Side-chain changes in a minibinder against a Vibrio helix-hairpin-helix protein

The target was the helix-hairpin-helix DNA-binding motif class 1 domain-containing protein from Vibrio.

Target sequence: MKWMLTLCLLILAPMSWAETKTKADKYEGIEITVNVNSATAQEIATLLNGIGEKKAQDIVEYRNEHGPFKTAADLTKVKGIGEATVKKNEDRILL

Starting minibinder sequence: SNDELLTEEETEEIKAELRSLQAQAAHLNSIYDDVEEMTEEAERRGDKEDAEFLKMQLRILSREHAYLMRRAERLYRILVENWILANQ

Modelled complex:
Amino acid sequence: MKWMLTLCLLILAPMSWAETKTKADKYEGIEITVNVNSATAQEIATLLNGIGEKKAQDIVEYRNEHGPFKTAADLTKVKGIGEATVKKNEDRILL
Amino acid sequence: SNDELLTEEETEEIKAELRSLQAQAAHLNSIYDDVEEMTEEAERRGDKEDAEFLKMQLRILSREHAYLMRRAERLYRILVENWILANQ
Repeated sequence: MKWMLTLCLLILAPMSWAETKTKADKYEGIEITVNVNSATAQEIATLLNGIGEKKAQDIVEYRNEHGPFKTAADLTKVKGIGEATVKKNEDRILL
Repeated sequence: SNDELLTEEETEEIKAELRSLQAQAAHLNSIYDDVEEMTEEAERRGDKEDAEFLKMQLRILSREHAYLMRRAERLYRILVENWILANQ
């Protein structure tokens, strides 16, 4: 525990928690965040609160048709996804 | 100390629980989709009492999903910290 503080001081380019999650996101096939531009519908439907398989498929179809999302807020362009849904998931959404 | 590194058995137990929590979260989201559809139908038929009851179920489902994901994040953090220590 105290070693993590020491380790952080030794790192020349300290990594934010969001970047740490990204680096380790695929560690042994385990994920807790979602890259909405590359994740499968199943991964989206597991990890994003209030988004089941139906909406997750709509997200995948939208990005296939219109290109990658540039911000988390762009998810609201998908039917059935509002700003409240994006906000409650903002800590898990990666691009 | 060796208290900083997990054994292989401890790591596998944490991974198994994490997979279980994520499976439960996916299940709650599937139910959420279904209940949301029922809510929309209740609103279309003008059944305000059913619609309000179903909206309460949506809030409960969202709360339970958030709870499961907070637990999963805690376990994931343990695994990531262990991986960092093991690879320094």

All structures and binding changes described here were predicted by a computational model, and none was measured.

The first variant, K48E+E73Q, reversed one charge and removed another in the binder's second helix. Neither original residue had assignable contacts, because the starting design, the initial baseline, could not be placed reliably on the target. The pair was classified as affinity-reducing in the prediction. Its placement was also uncertain, so no contact explained the loss.

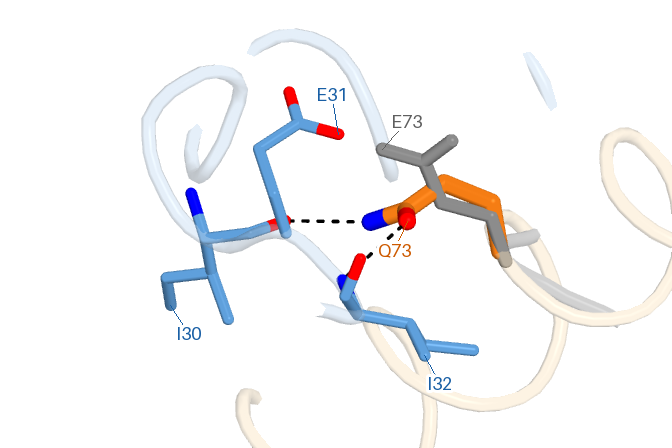
E73Q near target I30, E31 and I32, with the old side chain gray, the new one orange and target residues blue. Here and below, any dashes link polar atoms that lie close in one sampled model; some don't hold up in repeat predictions, and the text doesn't count them.

Y32S+D33N replaced an aromatic ring and an acid in the first helix, neither with a known partner. By the model's reckoning, this variant was a weaker binder than the baseline. It had no dependable pose, and the effect of losing the ring could not be separated from that of losing the charge.

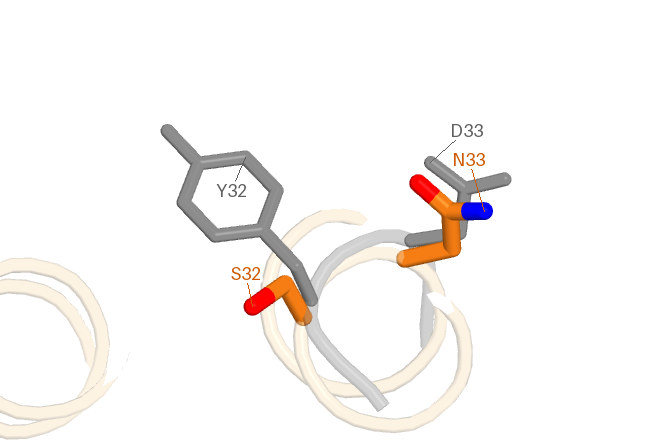
Y32S+D33N, with no target residue close enough to be drawn.

Q22L exchanged a first-helix amide, whose contacts were undefined, for a hydrophobic side chain. Following this mutation, the modelled complex showed impaired binding. Leucine cannot form glutamine's side-chain hydrogen bonds, which may have mattered, although the geometry remained unresolved.

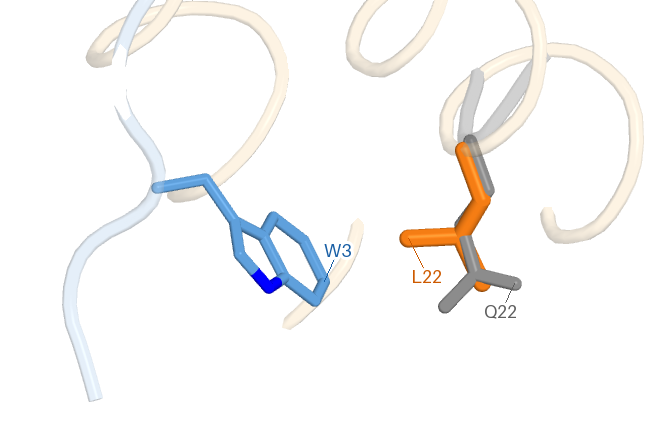
Q22L beside target W3.

E36W put a bulky indole in place of a first-helix glutamate with no established partner. The predicted binding verdict was unfavorable. The added surface did not settle the binder onto the target, and either the bulk or the missing charge could have been responsible.

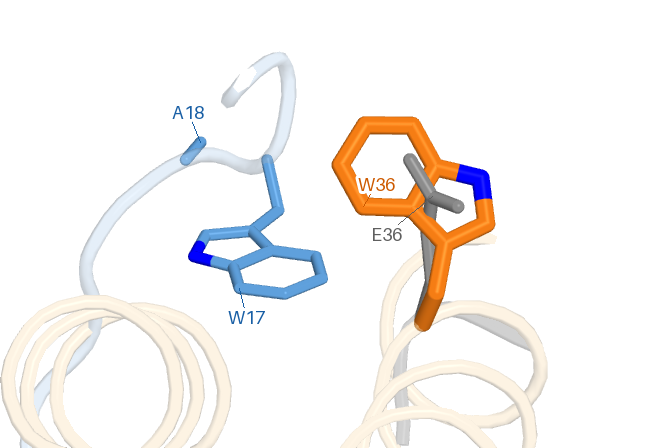
E36W with target W17 and A18.

K15E reversed a charge earlier in the same helix, where the lysine's contacts were unknown. The model gave reason to expect weaker binding. No trustworthy contacts emerged, but a glutamate would plausibly be repelled by any acidic patch that had suited the lysine.

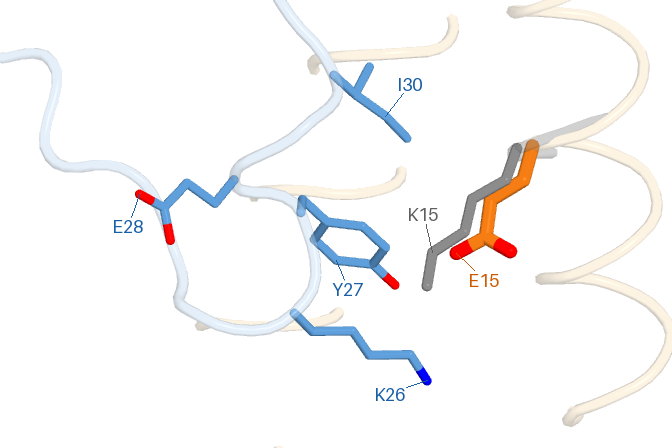
K15E with target K26, Y27, E28 and I30.

N29F+I84W introduced an aromatic residue into each helix, at positions with no defined target neighbors. The notable result was a drop in predicted binding. The complex stayed poorly defined, and the loss could not be assigned to either mutation.

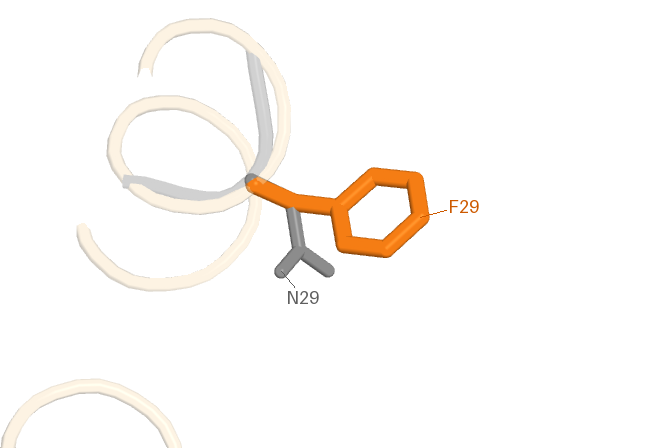
The N29F site of N29F+I84W, with no target residue within drawing range.

Q22R+N29L replaced two first-helix amides, both without assigned contacts, with a cation and a hydrophobe. The model classed the pair as affinity-reducing and gave it no reliable orientation. An amide can both donate and accept hydrogen bonds, and that versatility may have been missed at either site.

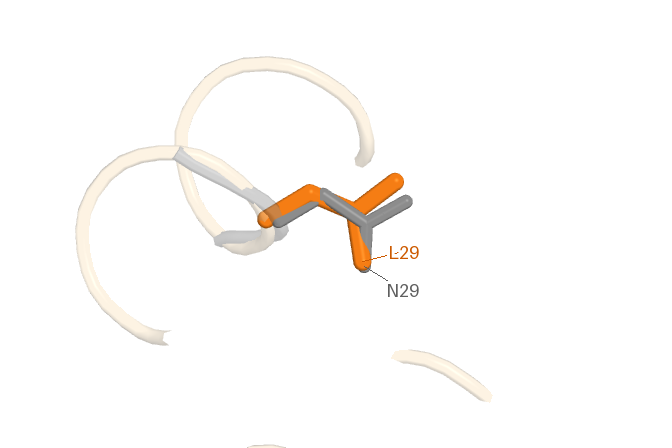
The N29L site of Q22R+N29L, with no target residue near enough to show.

E37S shortened and neutralized a first-helix acid whose partner was undetermined. This variant was computed to be a weaker binder than the baseline. Lost electrostatic attraction was a possible cause, though there was no firm pose to check it against.

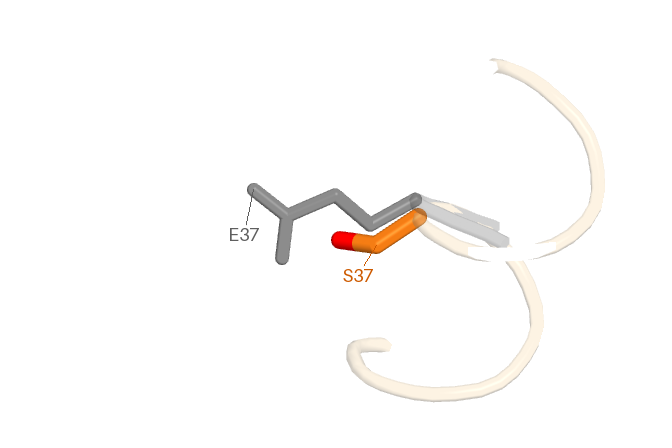
E37S, with no target residue close enough to appear.

N29F was then made alone, again replacing an asparagine with unresolved contacts. With this mutation, the complex showed impaired binding in the model. Placement remained uncertain, but the phenylalanine evidently carried a cost without I84W. Every hydrophobic replacement of N29 so far had been part of a weaker variant, suggesting a preference for a small polar group.

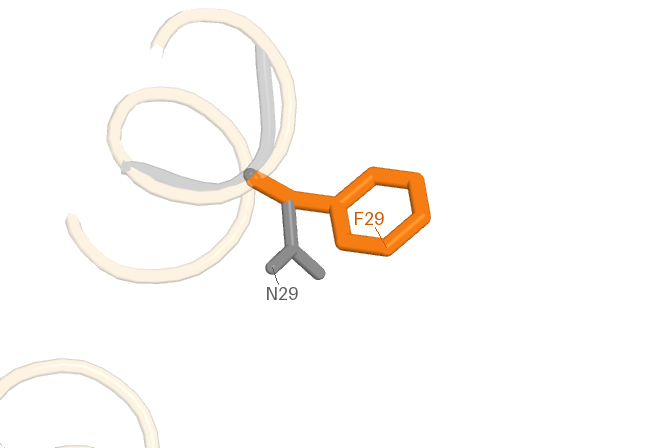
N29F as a single mutation, with no target residue in drawing range.

S62M swapped a small second-helix hydroxyl, with no identifiable partner, for a long nonpolar chain. The computed verdict on binding was unfavorable. Crowding or a lost hydrogen bond could have accounted for it, but the binding mode was too uncertain to tell.

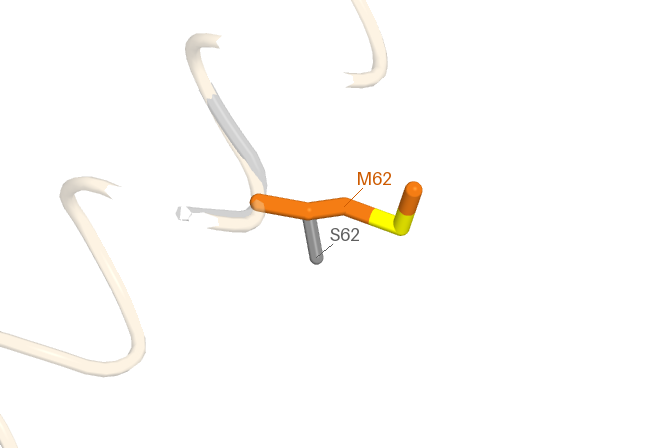
S62M, with no target residue near enough to be drawn.

H65I+E73N removed an imidazole and a carboxylate from the second helix, neither with established contacts. The pair was expected to make binding weaker. It yielded no credible arrangement to explain why, and the starting design remained the baseline.

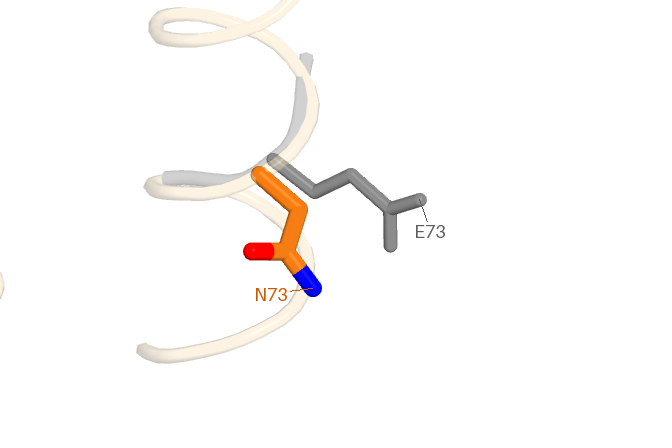
The E73N site of H65I+E73N, with no target residue close enough to show.

E36I placed a branched hydrophobe at binder position 36, where the glutamate's contacts were still undefined. Of interest here was that predicted binding fell. The pose was again unreliable, but since isoleucine and tryptophan differ greatly in shape, their shared loss of negative charge was the simpler explanation.

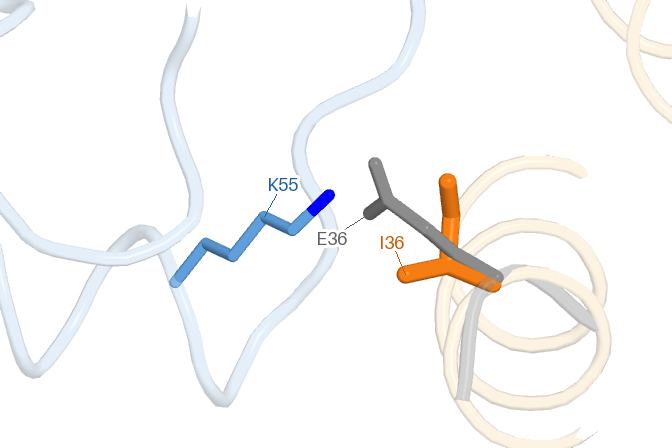
E36I beside target K55.

S30N+D50E slightly lengthened one polar side chain in each helix, neither having had assignable contacts. The prediction classified the pair as strongly affinity-enhancing, and it became the baseline. The binder now adopted a well-defined pose, in which N30 hydrogen-bonded to the backbone of target E53 and E50 made no persistent target contact. Asparagine may have reached a backbone group that serine could not. The mutations were never tested separately, however, so an indirect contribution from E50 remained possible.

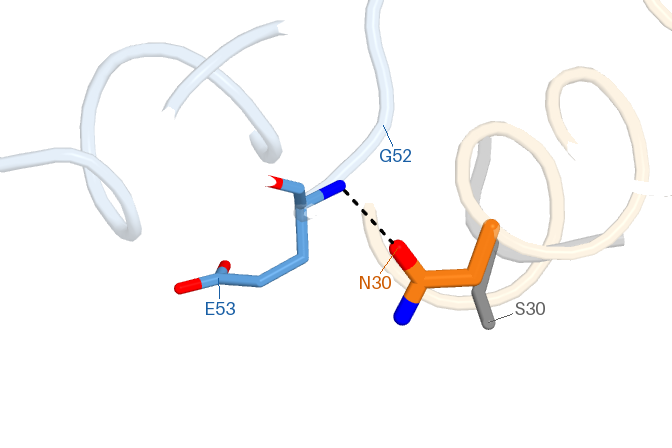
S30N with target G52 and E53.

A26Y enlarged a first-helix alanine that rested against target T46. In the model's estimation, this variant was a stronger binder than the baseline, and it was carried forward along with S30N+D50E. The pose shifted, and the tyrosine packed against target Q42, A45, T46 and E53 while hydrogen-bonding to E53. Its ring probably covered helical surface beyond a methyl group's reach, with a hydroxyl suited to the polar edge of that patch.

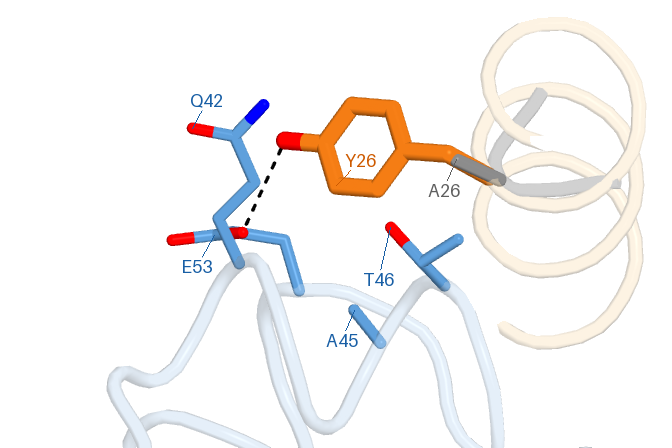
A26Y among target Q42, A45, T46 and E53.

Y26N replaced that tyrosine, which touched target Q42, A45, T46 and E53, with a compact amide. After this mutation, the predicted complex showed impaired binding, so Y26 stayed. The binder moved, and the asparagine hydrogen-bonded to target T46 and E53 but packed only against T46. Hydrogen bonding apparently could not make up for the ring's broad coverage, which both alanine and asparagine lacked.

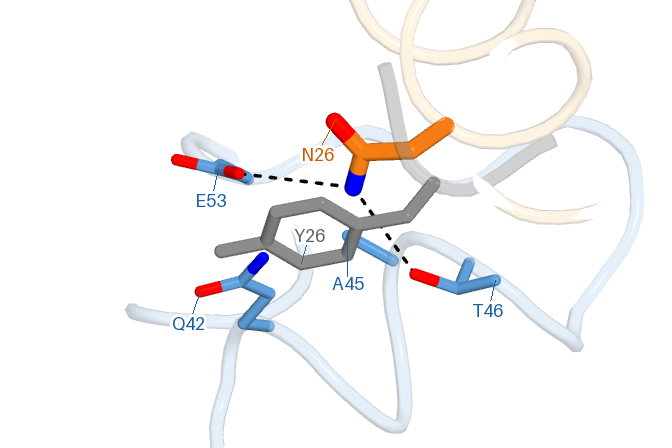
Y26N among target Q42, A45, T46 and E53.

E37D+H65M altered both helices. Binder E37 had formed a salt bridge with target K54, while H65 had hydrogen-bonded to the backbone of target T46 and lain against target N49. The modelled verdict was strongly unfavorable, and the baseline was kept. The variant could no longer be positioned with confidence. Aspartate may have been too short for the salt bridge, and methionine lacks histidine's hydrogen-bonding nitrogens, but either mutation or both could have caused the loss.

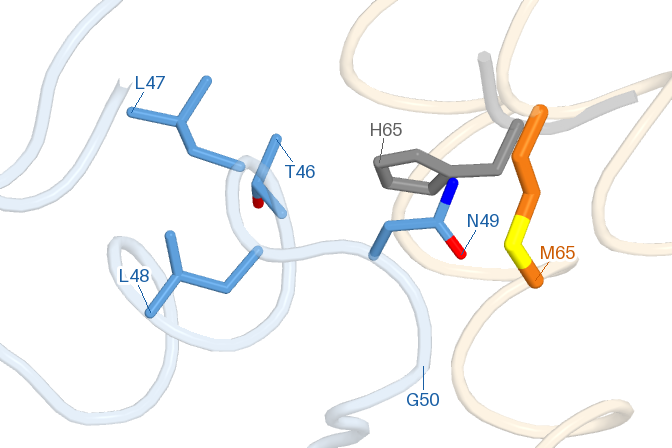
H65M laid onto the earlier design's pose, with target T46, L47, L48, N49 and G50.

A66Q+E73Y changed two second-helix residues. Binder A66 had only grazed target N49, whereas E73 had packed against target I32 and formed a salt bridge with target R92. There was reason from the model to expect much weaker binding, and neither mutation was kept. In a shifted pose, Q66 still only brushed target N49, and Y73 retained the contact with target I32 but lost the salt bridge. The missing charge was a likely contributor, consistent with the weaker variants containing E73Q and E73N, although position 73 was never mutated alone.

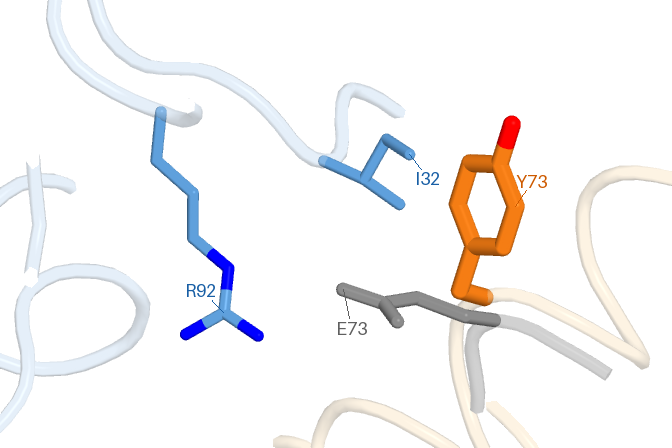
E73Y with target I32 and R92.

The best design overall was A26Y+S30N+D50E, which had a confidently modelled interface and was predicted to bind far better than the start.

Final sequence: SNDELLTEEETEEIKAELRSLQAQAYHLNNIYDDVEEMTEEAERRGDKEEAEFLKMQLRILSREHAYLMRRAERLYRILVENWILANQ

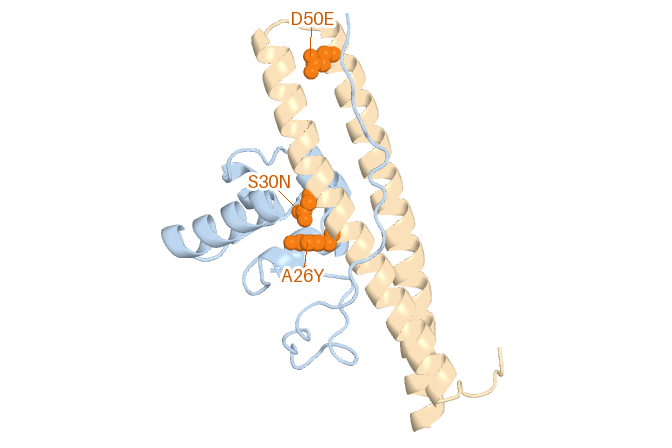
The whole final complex, with the target pale blue, the binder pale orange and the side chains of A26Y+S30N+D50E as orange spheres.

The predictions favored a binder that offered polar side chains to the target's exposed backbone from A45 to K55. Binder N29 hydrogen-bonded to the backbone of target A45, L48, G50 and I51, N30 to that of target E53, and D33 to that of target G52, K54 and K55. From the second helix, H65 bonded to the backbone of target T46, and S62 to target N49. Nearby, binder Q22 reached the backbone of target E31. This network offered a plausible explanation, in hindsight, for the poor showing of nonpolar replacements at positions 22, 29, 62 and 65, though the last was changed only in pairs.

Around that center, the favored design matched the target's charges. Acids at binder positions 36, 37 and 73 paired with target K55, K54 and R92 respectively, and binder K15 paired with target E28. Larger side chains supplied the packing: Y26 covered the patch around target T46, Y32 lay over target G50, and M69 met target L47 and R92. Binder L18, Y76, L79 and W83 together covered target Y27, I30 and I32, and F53 touched target W3, although these positions and M69 were never varied.

For this target, the predictions therefore favored a tyrosine at binder position 26, amides at 22, 29 and 30, and retention of D33, S62, H65 and the charged partners. They argued against shrinking the ring at 26, removing or reversing a paired charge, and adding hydrophobic bulk where a side chain hydrogen-bonded to the target's backbone.